Engineer: The target is very short patch repair endonuclease, from bacteria.

Target sequence: MTPYDQDPRQEDPIKVPAFTEEQRRYTPEQRSRLMSKIRSRDTKPELMLRRALWALGYRYRKNVKSLPGSPDIAIKKYKVAVFVDGGFWHGYNWEEKKSSIHRNREYWIPKIERNMQRDRQNTQALQEKGWTVFRFWEHKLKKEFHTCLEAVVDELERKKRK

Starting minibinder: MAEELELERLRELERIIEEAESPEEAIRKVIRLLIEESRRYPEELREFRSEVSSGIFMVAFQVKDLPEFKRLAGKYLEILREEVEERGRRR

Structure prediction before any mutation:
Amino acid sequence: MTPYDQDPRQEDPIKVPAFTEEQRRYTPEQRSRLMSKIRSRDTKPELMLRRALWALGYRYRKNVKSLPGSPDIAIKKYKVAVFVDGGFWHGYNWEEKKSSIHRNREYWIPKIERNMQRDRQNTQALQEKGWTVFRFWEHKLKKEFHTCLEAVVDELERKKRK
Amino acid sequence: MAEELELERLRELERIIEEAESPEEAIRKVIRLLIEESRRYPEELREFRSEVSSGIFMVAFQVKDLPEFKRLAGKYLEILREEVEERGRRR
Repeated sequence: MTPYDQDPRQEDPIKVPAFTEEQRRYTPEQRSRLMSKIRSRDTKPELMLRRALWALGYRYRKNVKSLPGSPDIAIKKYKVAVFVDGGFWHGYNWEEKKSSIHRNREYWIPKIERNMQRDRQNTQALQEKGWTVFRFWEHKLKKEFHTCLEAVVDELERKKRK
Repeated sequence: MAEELELERLRELERIIEEAESPEEAIRKVIRLLIEESRRYPEELREFRSEVSSGIFMVAFQVKDLPEFKRLAGKYLEILREEVEERGRRR
């Protein structure tokens, strides 16, 4: 026996009135805290990139140790790998930064240069296996998130059409 | 000029959030809207697109419940609109 209830999807939408000044939920302090949290640099930008790619339907593996350099994101179906590199450890602007290291130079300079060498080798190894490799500086991904996302999405769409 | 484009995009983003049936649908539509917009106006809204996309995705990362996602993302966009309107008045 079917009840009298209508299918909720066929009901007219309930109109929600606009908020008035008296109905506002957030004080200026609450609004400031919300915006500060959202604008925070605490969240790793590779997590947001992963979330975006997942929502678009791309399935990836993260930190795949069997691939050269263990990419932060590896989309095997399209052979697209993404690394998000910290500027200090991977030598962002290295010629300038090298001259500014004053303590323990004999330790730090070879350490960072070895990392840069590994980065080049791992990128080349992936490319020789047919992978497209993106390397983003972490601070650039934070500042220019949409531009970096668009670059990856454009390449994925290009491969999907083929 | 930039403020007018930002306000138009914010209205479209607000509609996407209000109409979404999941946070994943909202994220997908936001990304597609902003990519299409970057192809038309590559220079004018670069920082805006990065802020808005990362802000919406930050809310979606922290909140899985659709009504709560809509509430927080909607409030975020409301505050951004107020900031854009205030900036325009000071010029």

Analyst: All structures and changes in binding discussed here are predictions, not measurements.

Engineer: In the binder's fourth helix, L80 rests against target M35. Does L80R hurt or help binding?

Analyst: It hurts predicted binding. The arginine finds no lasting partner, and salt bridges to target R51 and R39 disappear, although one forms to target R25. A charged side chain probably suits the nonpolar methionine poorly.

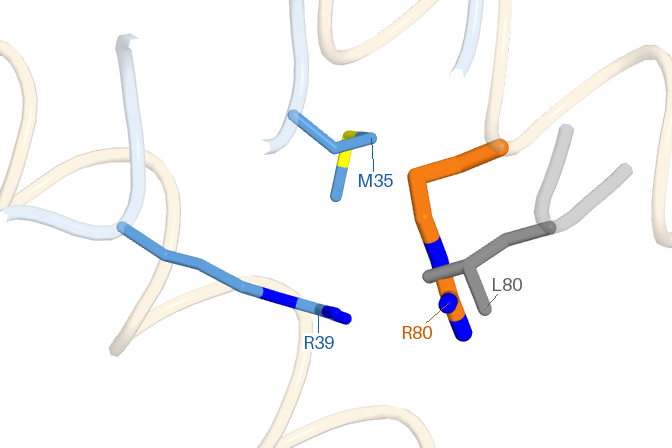
L80R near target M35 and R39, with the old side chain gray, the new one orange and target residues blue. These views use one predicted model apiece and draw its polar contacts as dashes; some don't hold up in repeat predictions, and the text doesn't count them.

Engineer: Binder R39, in the second helix, forms a salt bridge with target D154. Can R39V be regarded as beneficial?

Analyst: No, it is predicted to be highly detrimental. Valine keeps no steady contact. This acidic stretch of the target may prefer a long, positive side chain, and valine also favors helices less.

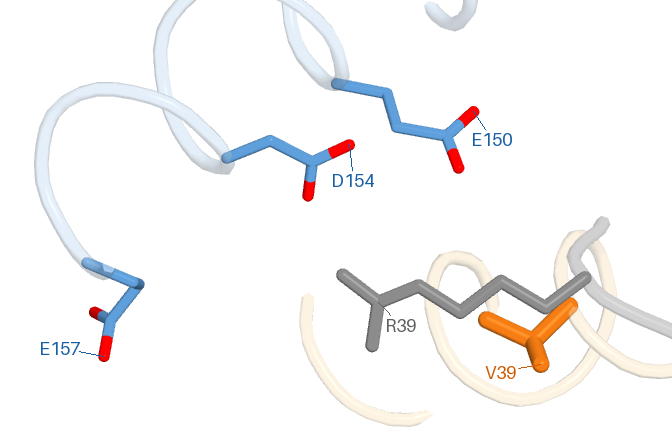
R39V near target E150, D154 and E157.

Engineer: I'm deciding whether to order E24R, I35M and F57Y together. Binder E24 pairs with target R51, I35 touches V153, and F57, in the third helix, meets A52 and F145. Better or worse than the parent sequence?

Analyst: Far worse in the prediction, and the binder shifts. R24 hydrogen-bonds to the target W54 backbone and touches A55, M35 reaches V153 and D154, and Y57 trades A52 for L149. Losing the salt bridge may matter, but no substitution is isolated.

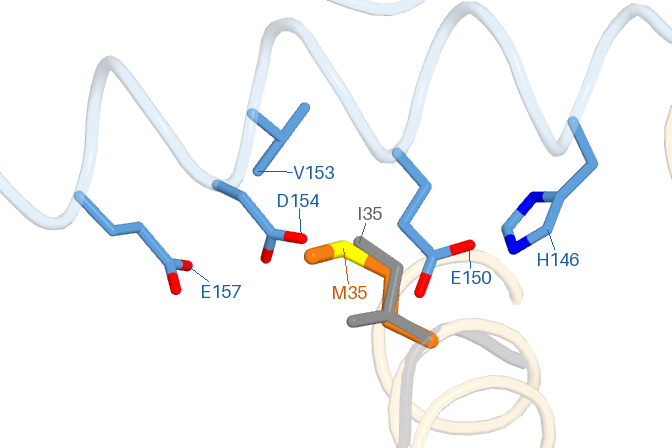
I35M near target H146, V153 and D154, with the old binder laid onto the new pose.

Engineer: Binder L72, in the fourth helix, only grazes target Y26. Does L72Y hurt or help?

Analyst: It is predicted to hurt badly, leaving no reliable binding arrangement. So light a contact doesn't explain that; the larger ring might disturb the binder's own packing.

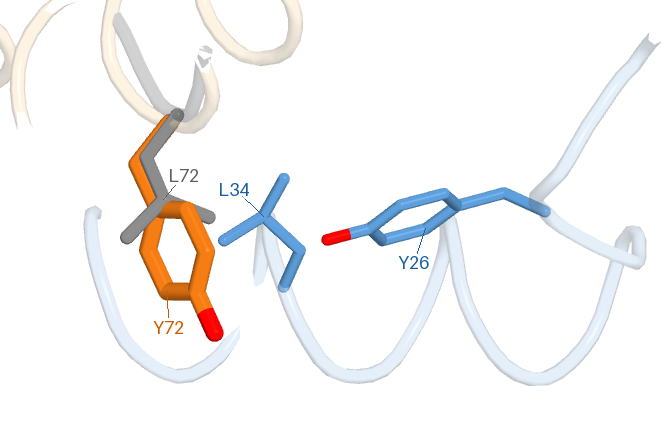
L72Y laid onto the earlier pose, near target Y26 and L34.

Engineer: Binder S53 touches target F145, V59 touches I38, and I79 lies against R31 and M35. Are S53A, V59I and I79F beneficial together?

Analyst: No, they are computed to be very detrimental, and the binder cannot be placed with confidence. Added bulk at 59 or 79 could crowd the target helix, but the blame cannot be assigned.

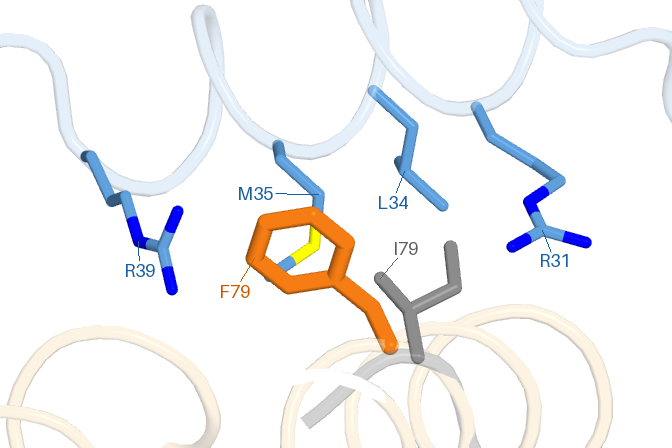
I79F laid onto the earlier pose, near target R31, L34 and M35.

Engineer: Binder S50, in the third helix, touches target E144 and hydrogen-bonds to the backbone of F145 and H146. Would S50N bind better or worse?

Analyst: Better; predicted binding improves, and this design becomes the parent sequence. Asparagine keeps the E144 contact and hydrogen-bonds to the backbone of H146 and T147, and to T147's side chain. Its longer amide probably suits the exposed backbone groups at the start of this target helix.

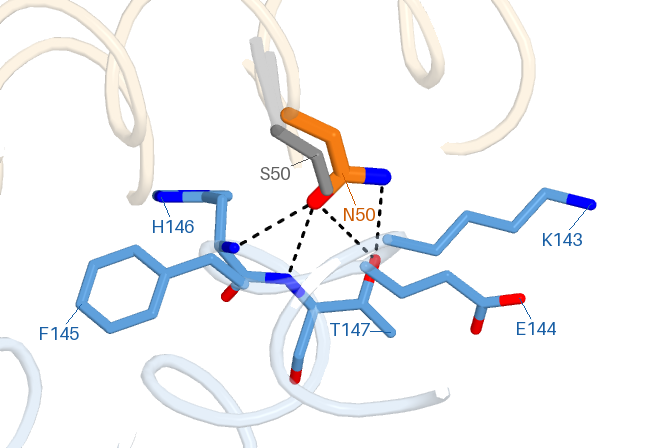
S50N near target E144, F145, H146 and T147.

Engineer: Binder I31 nestles among target A52, L56 and L149, F57 meets A52 and F145, and E83 pairs with target R39. Do I31T, F57K and E83Q hurt or help?

Analyst: Together they hurt greatly in the model, which yields no trustworthy complex. Putting polar and charged groups against a hydrophobic patch is a plausible cause, though the salt bridge is removed too.

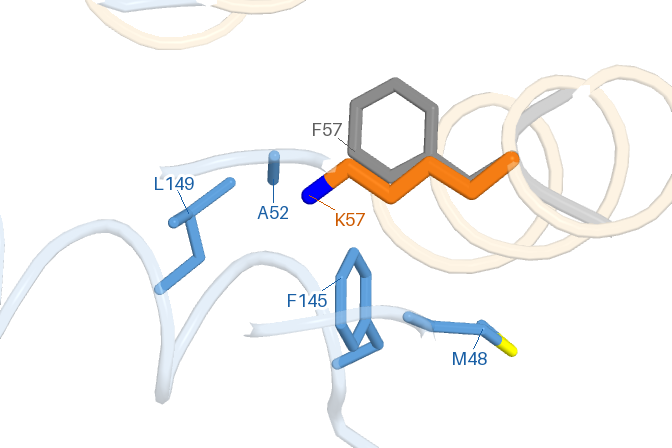
F57K laid onto the earlier pose, near target M48, A52, F145 and L149.

Engineer: Is combining I35H, N50S and E82R beneficial? Binder I35 touches target V153, N50 bonds to H146 and T147, and E82 pairs with target R31.

Analyst: No, it is expected to be severely detrimental, with no dependable placement. Serine at 50 supported a complex before, so suspicion falls more on polar histidine beside valine, or arginine facing arginine.

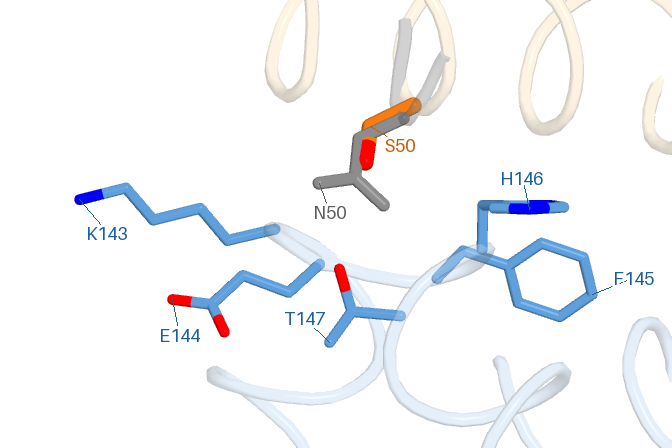
N50S laid onto the earlier pose, near target E144, H146 and T147.

Engineer: Should I order I27R, R39A and Y76F together? Binder I27 touches target R51 and A55, R39 now pairs with D154 and E157, and Y76 lies against M35 and I38.

Analyst: Predicted binding drops sharply, and the binder's position becomes uncertain. Shortening residue 39 echoes the valine result, and arginine at 27 could repel target R51. Y76F's own effect is unknown.

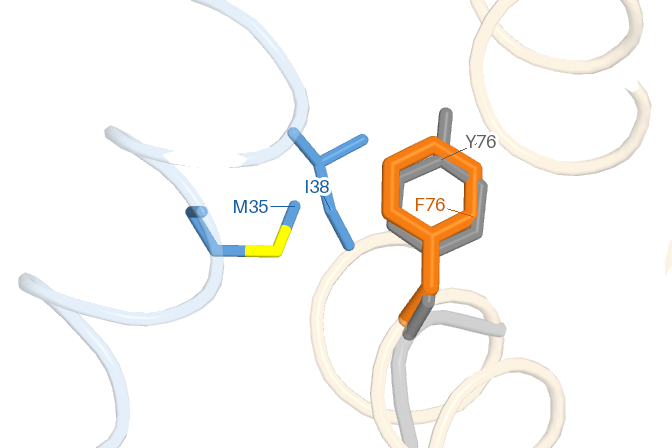
Y76F laid onto the earlier pose, near target M35 and I38.

Engineer: Does R39K hurt or help, given that binder arginine's salt bridges to target D154 and E157?

Analyst: Neither; predicted binding is about the same, and the parent sequence stays. Lysine holds no steady contact, so those bridges seem dispensable. Since valine fared so poorly, general positive charge or helix stability may be what counts.

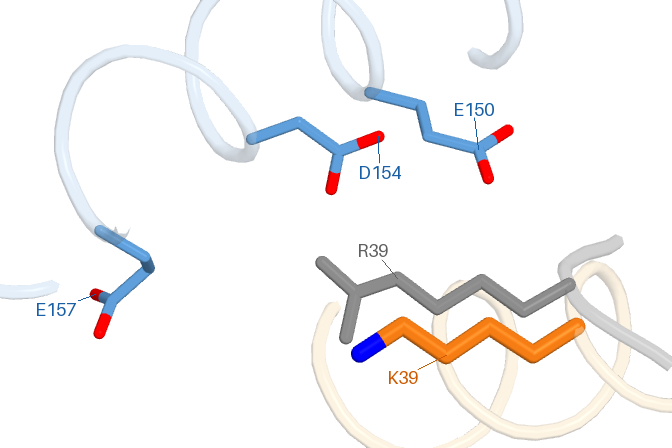
R39K near target E150, D154 and E157.

Engineer: Binder E24 pairs with target R51, R28 brushes A55 and L56, and I35 touches V153. Can E24K, R28T and I35V be regarded as beneficial?

Analyst: No, the set is predicted to be strongly detrimental. K24 has no stable partner, T28 touches A55, and V35 only skims the target. Binder I27 also loses R51 and A55. Charge reversal and a smaller residue 35 may both loosen the second helix.

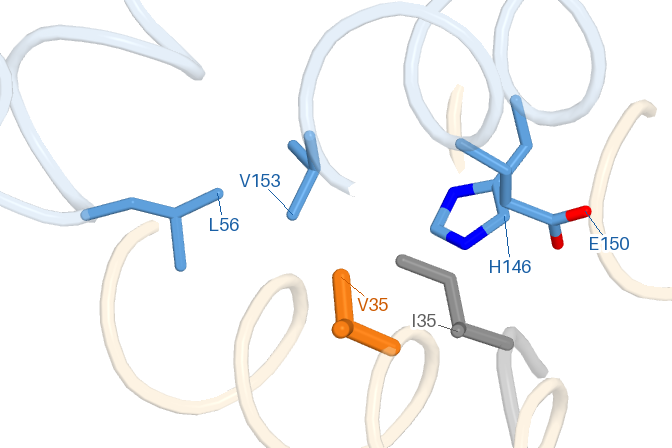
I35V near target L56, H146, E150 and V153.

Engineer: Binder Y76 lies against target M35 and I38. Would Y76E bind better or worse?

Analyst: Much worse, by prediction, with the binder repositioned. Glutamate keeps M35 and pairs with target R39, but loses I38, while binder E51 loses its own bridge to that arginine. The new charge pair apparently cannot replace the ring's hydrophobic cover.

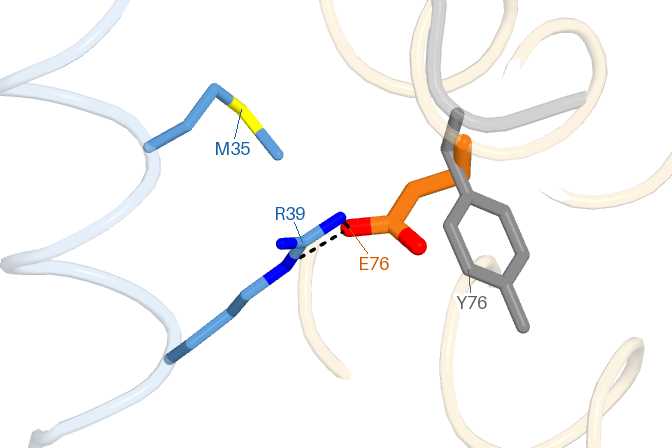
Y76E near target M35 and R39, with the old binder laid onto the new pose.

Engineer: Binder G55, in the third helix, makes only faint contact with target I38. Does G55W hurt or help?

Analyst: It hurts considerably in the prediction. Tryptophan reaches target M35, I38 and R39, but the binder moves, and its E24 and I27 let go of target R51. Glycine probably permits a close approach that the bulky ring prevents.

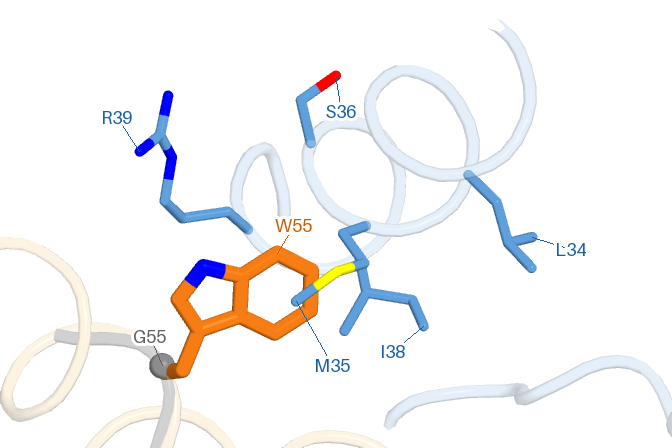
G55W near target M35, I38 and R39, with the old binder laid onto the new pose.

Engineer: Binder I31 contacts target A52, L56 and L149, R49 touches H146, and K75 touches Y26 and L34. Are I31P, R49M and K75E beneficial?

Analyst: No, they are detrimental to modelled binding. The binder shifts, with P31 losing L149, M49 lacking a steady contact, and E75 retaining only Y26. Proline may distort the second helix, though its share is uncertain.

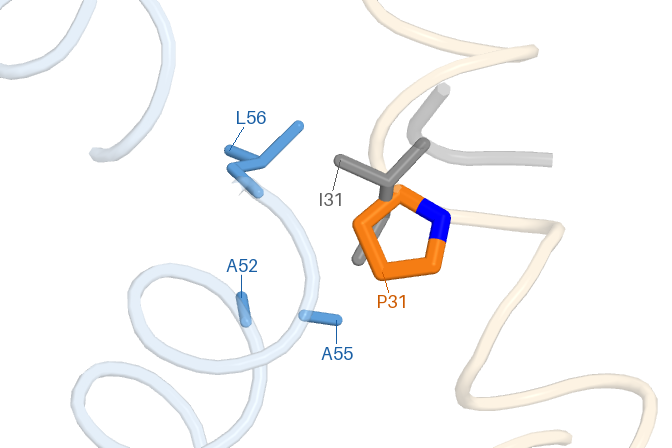
I31P near target A52, A55 and L56, with the old binder laid onto the new pose.

Engineer: I might order R49Y, N50L and F57L together. Binder R49 touches target H146, N50 bonds to H146 and T147, and F57 meets A52 and F145. Better or worse?

Analyst: Far worse, as computed, and the arrangement changes. Y49 hardly reaches H146, L50 touches F145, and L57 adds target R51. Leucine's side chain cannot replace asparagine's hydrogen bonds, a likely but unisolated cause.

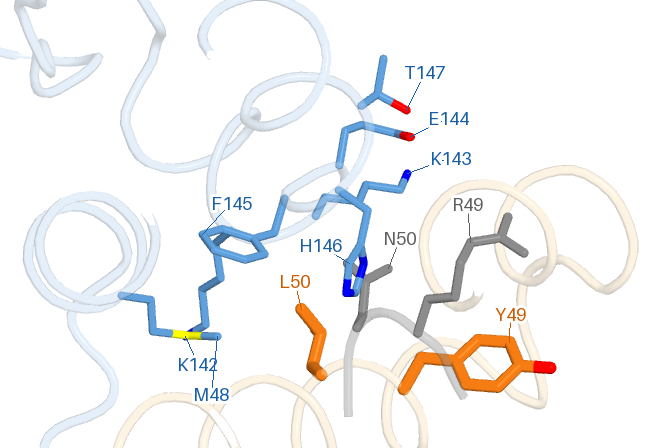
N50L and R49Y near target E144, F145, H146 and T147.

Engineer: Binder S54 now only brushes target M48, K142 and F145, F57 meets A52 and F145, and E82 pairs with target R31. Do S54I, F57M and E82Q hurt or help?

Analyst: They help predicted binding, and this design becomes the parent sequence. I54 settles against target M48 and F145, while M57 spans M48, R51, A52 and F145. Q82 hydrogen-bonds to the backbone of target R24 and Y26 and leans on R25 and Y26. Fuller hydrophobic packing and a hold on that loop could both contribute; no single substitution earns the credit.

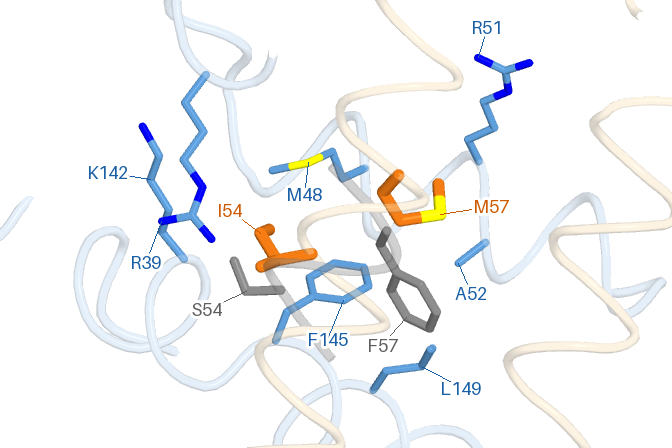
F57M and S54I near target M48, R51, A52 and F145.

Engineer: Binder I35 touches target V153. Can I35L be regarded as beneficial?

Analyst: No, it is inconsequential in the prediction and isn't kept. Leucine retains V153, adds E150 and makes a backbone hydrogen bond with H146. A similarly sized hydrophobic residue seems to serve equally well.

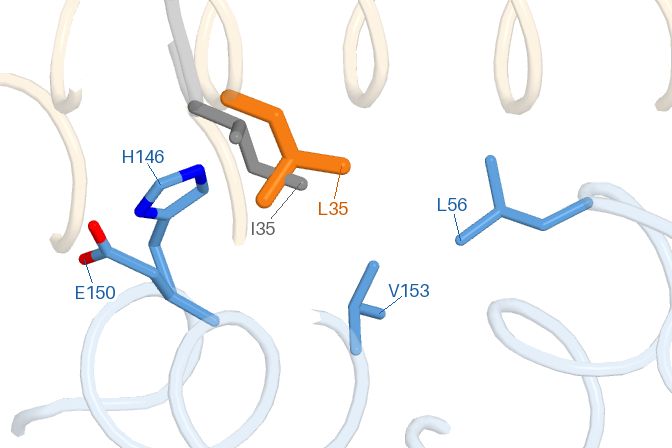
I35L near target L56, H146, E150 and V153.

Engineer: Binder R46 grazes target T147, R49 touches H146, and E78 touches Y26. If I order R46K, R49Y and E78Q together, is binding better or worse?

Analyst: Neither; it is expected to be about the same, so the parent sequence stays. K46 rests on T147, while Y49 and Q78 keep the same partners. These positions appear tolerant, suggesting that R49Y was not the main problem when combined with N50L and F57L.

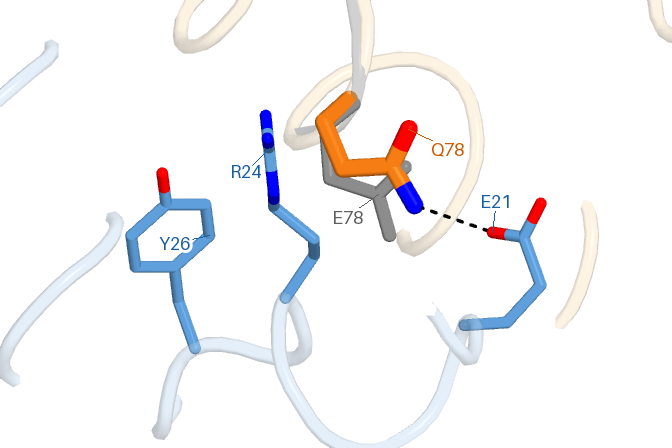
E78Q near target E21, R24 and Y26.

Engineer: Which design is best overall?

Analyst: The one carrying S50N, S54I, F57M and E82Q. It is predicted to bind far better than the start, with a confidently modelled interface.

Its sequence: MAEELELERLRELERIIEEAESPEEAIRKVIRLLIEESRRYPEELREFRNEVSIGIMMVAFQVKDLPEFKRLAGKYLEILRQEVEERGRRR

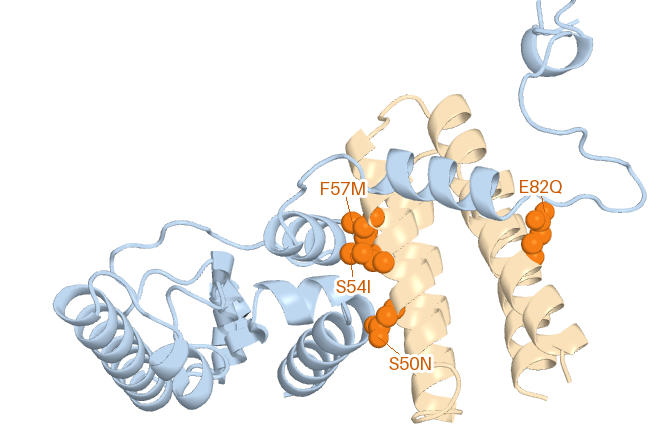
The final complex, with the target pale blue, the binder pale orange and changed side chains as orange spheres.

Engineer: What does this target want from a binder?

Analyst: The predictions favor hydrophobic side chains at binder 27, 31, 35, 54 and 57, covering target M48, A52, A55, L56, F145, L149 and V153. Isoleucine and leucine both suit 35. Binder Y76 and I79 cover another patch around target M35 and I38.

Among polar contacts, they favor asparagine at 50 for the backbone around target H146 and T147, and arginine or lysine at 39 near D154 and E157. Glutamate at 24 facing target R51, and glutamine at 82 beside the R24 to Y26 loop, also look suitable, though neither was changed alone.

They argue against large rings at binder 55 or 72, glutamate at 76, arginine at 80 and valine at 39. Extra contacts appear to be of little use when they come with a displaced binder or an uncovered hydrophobic patch.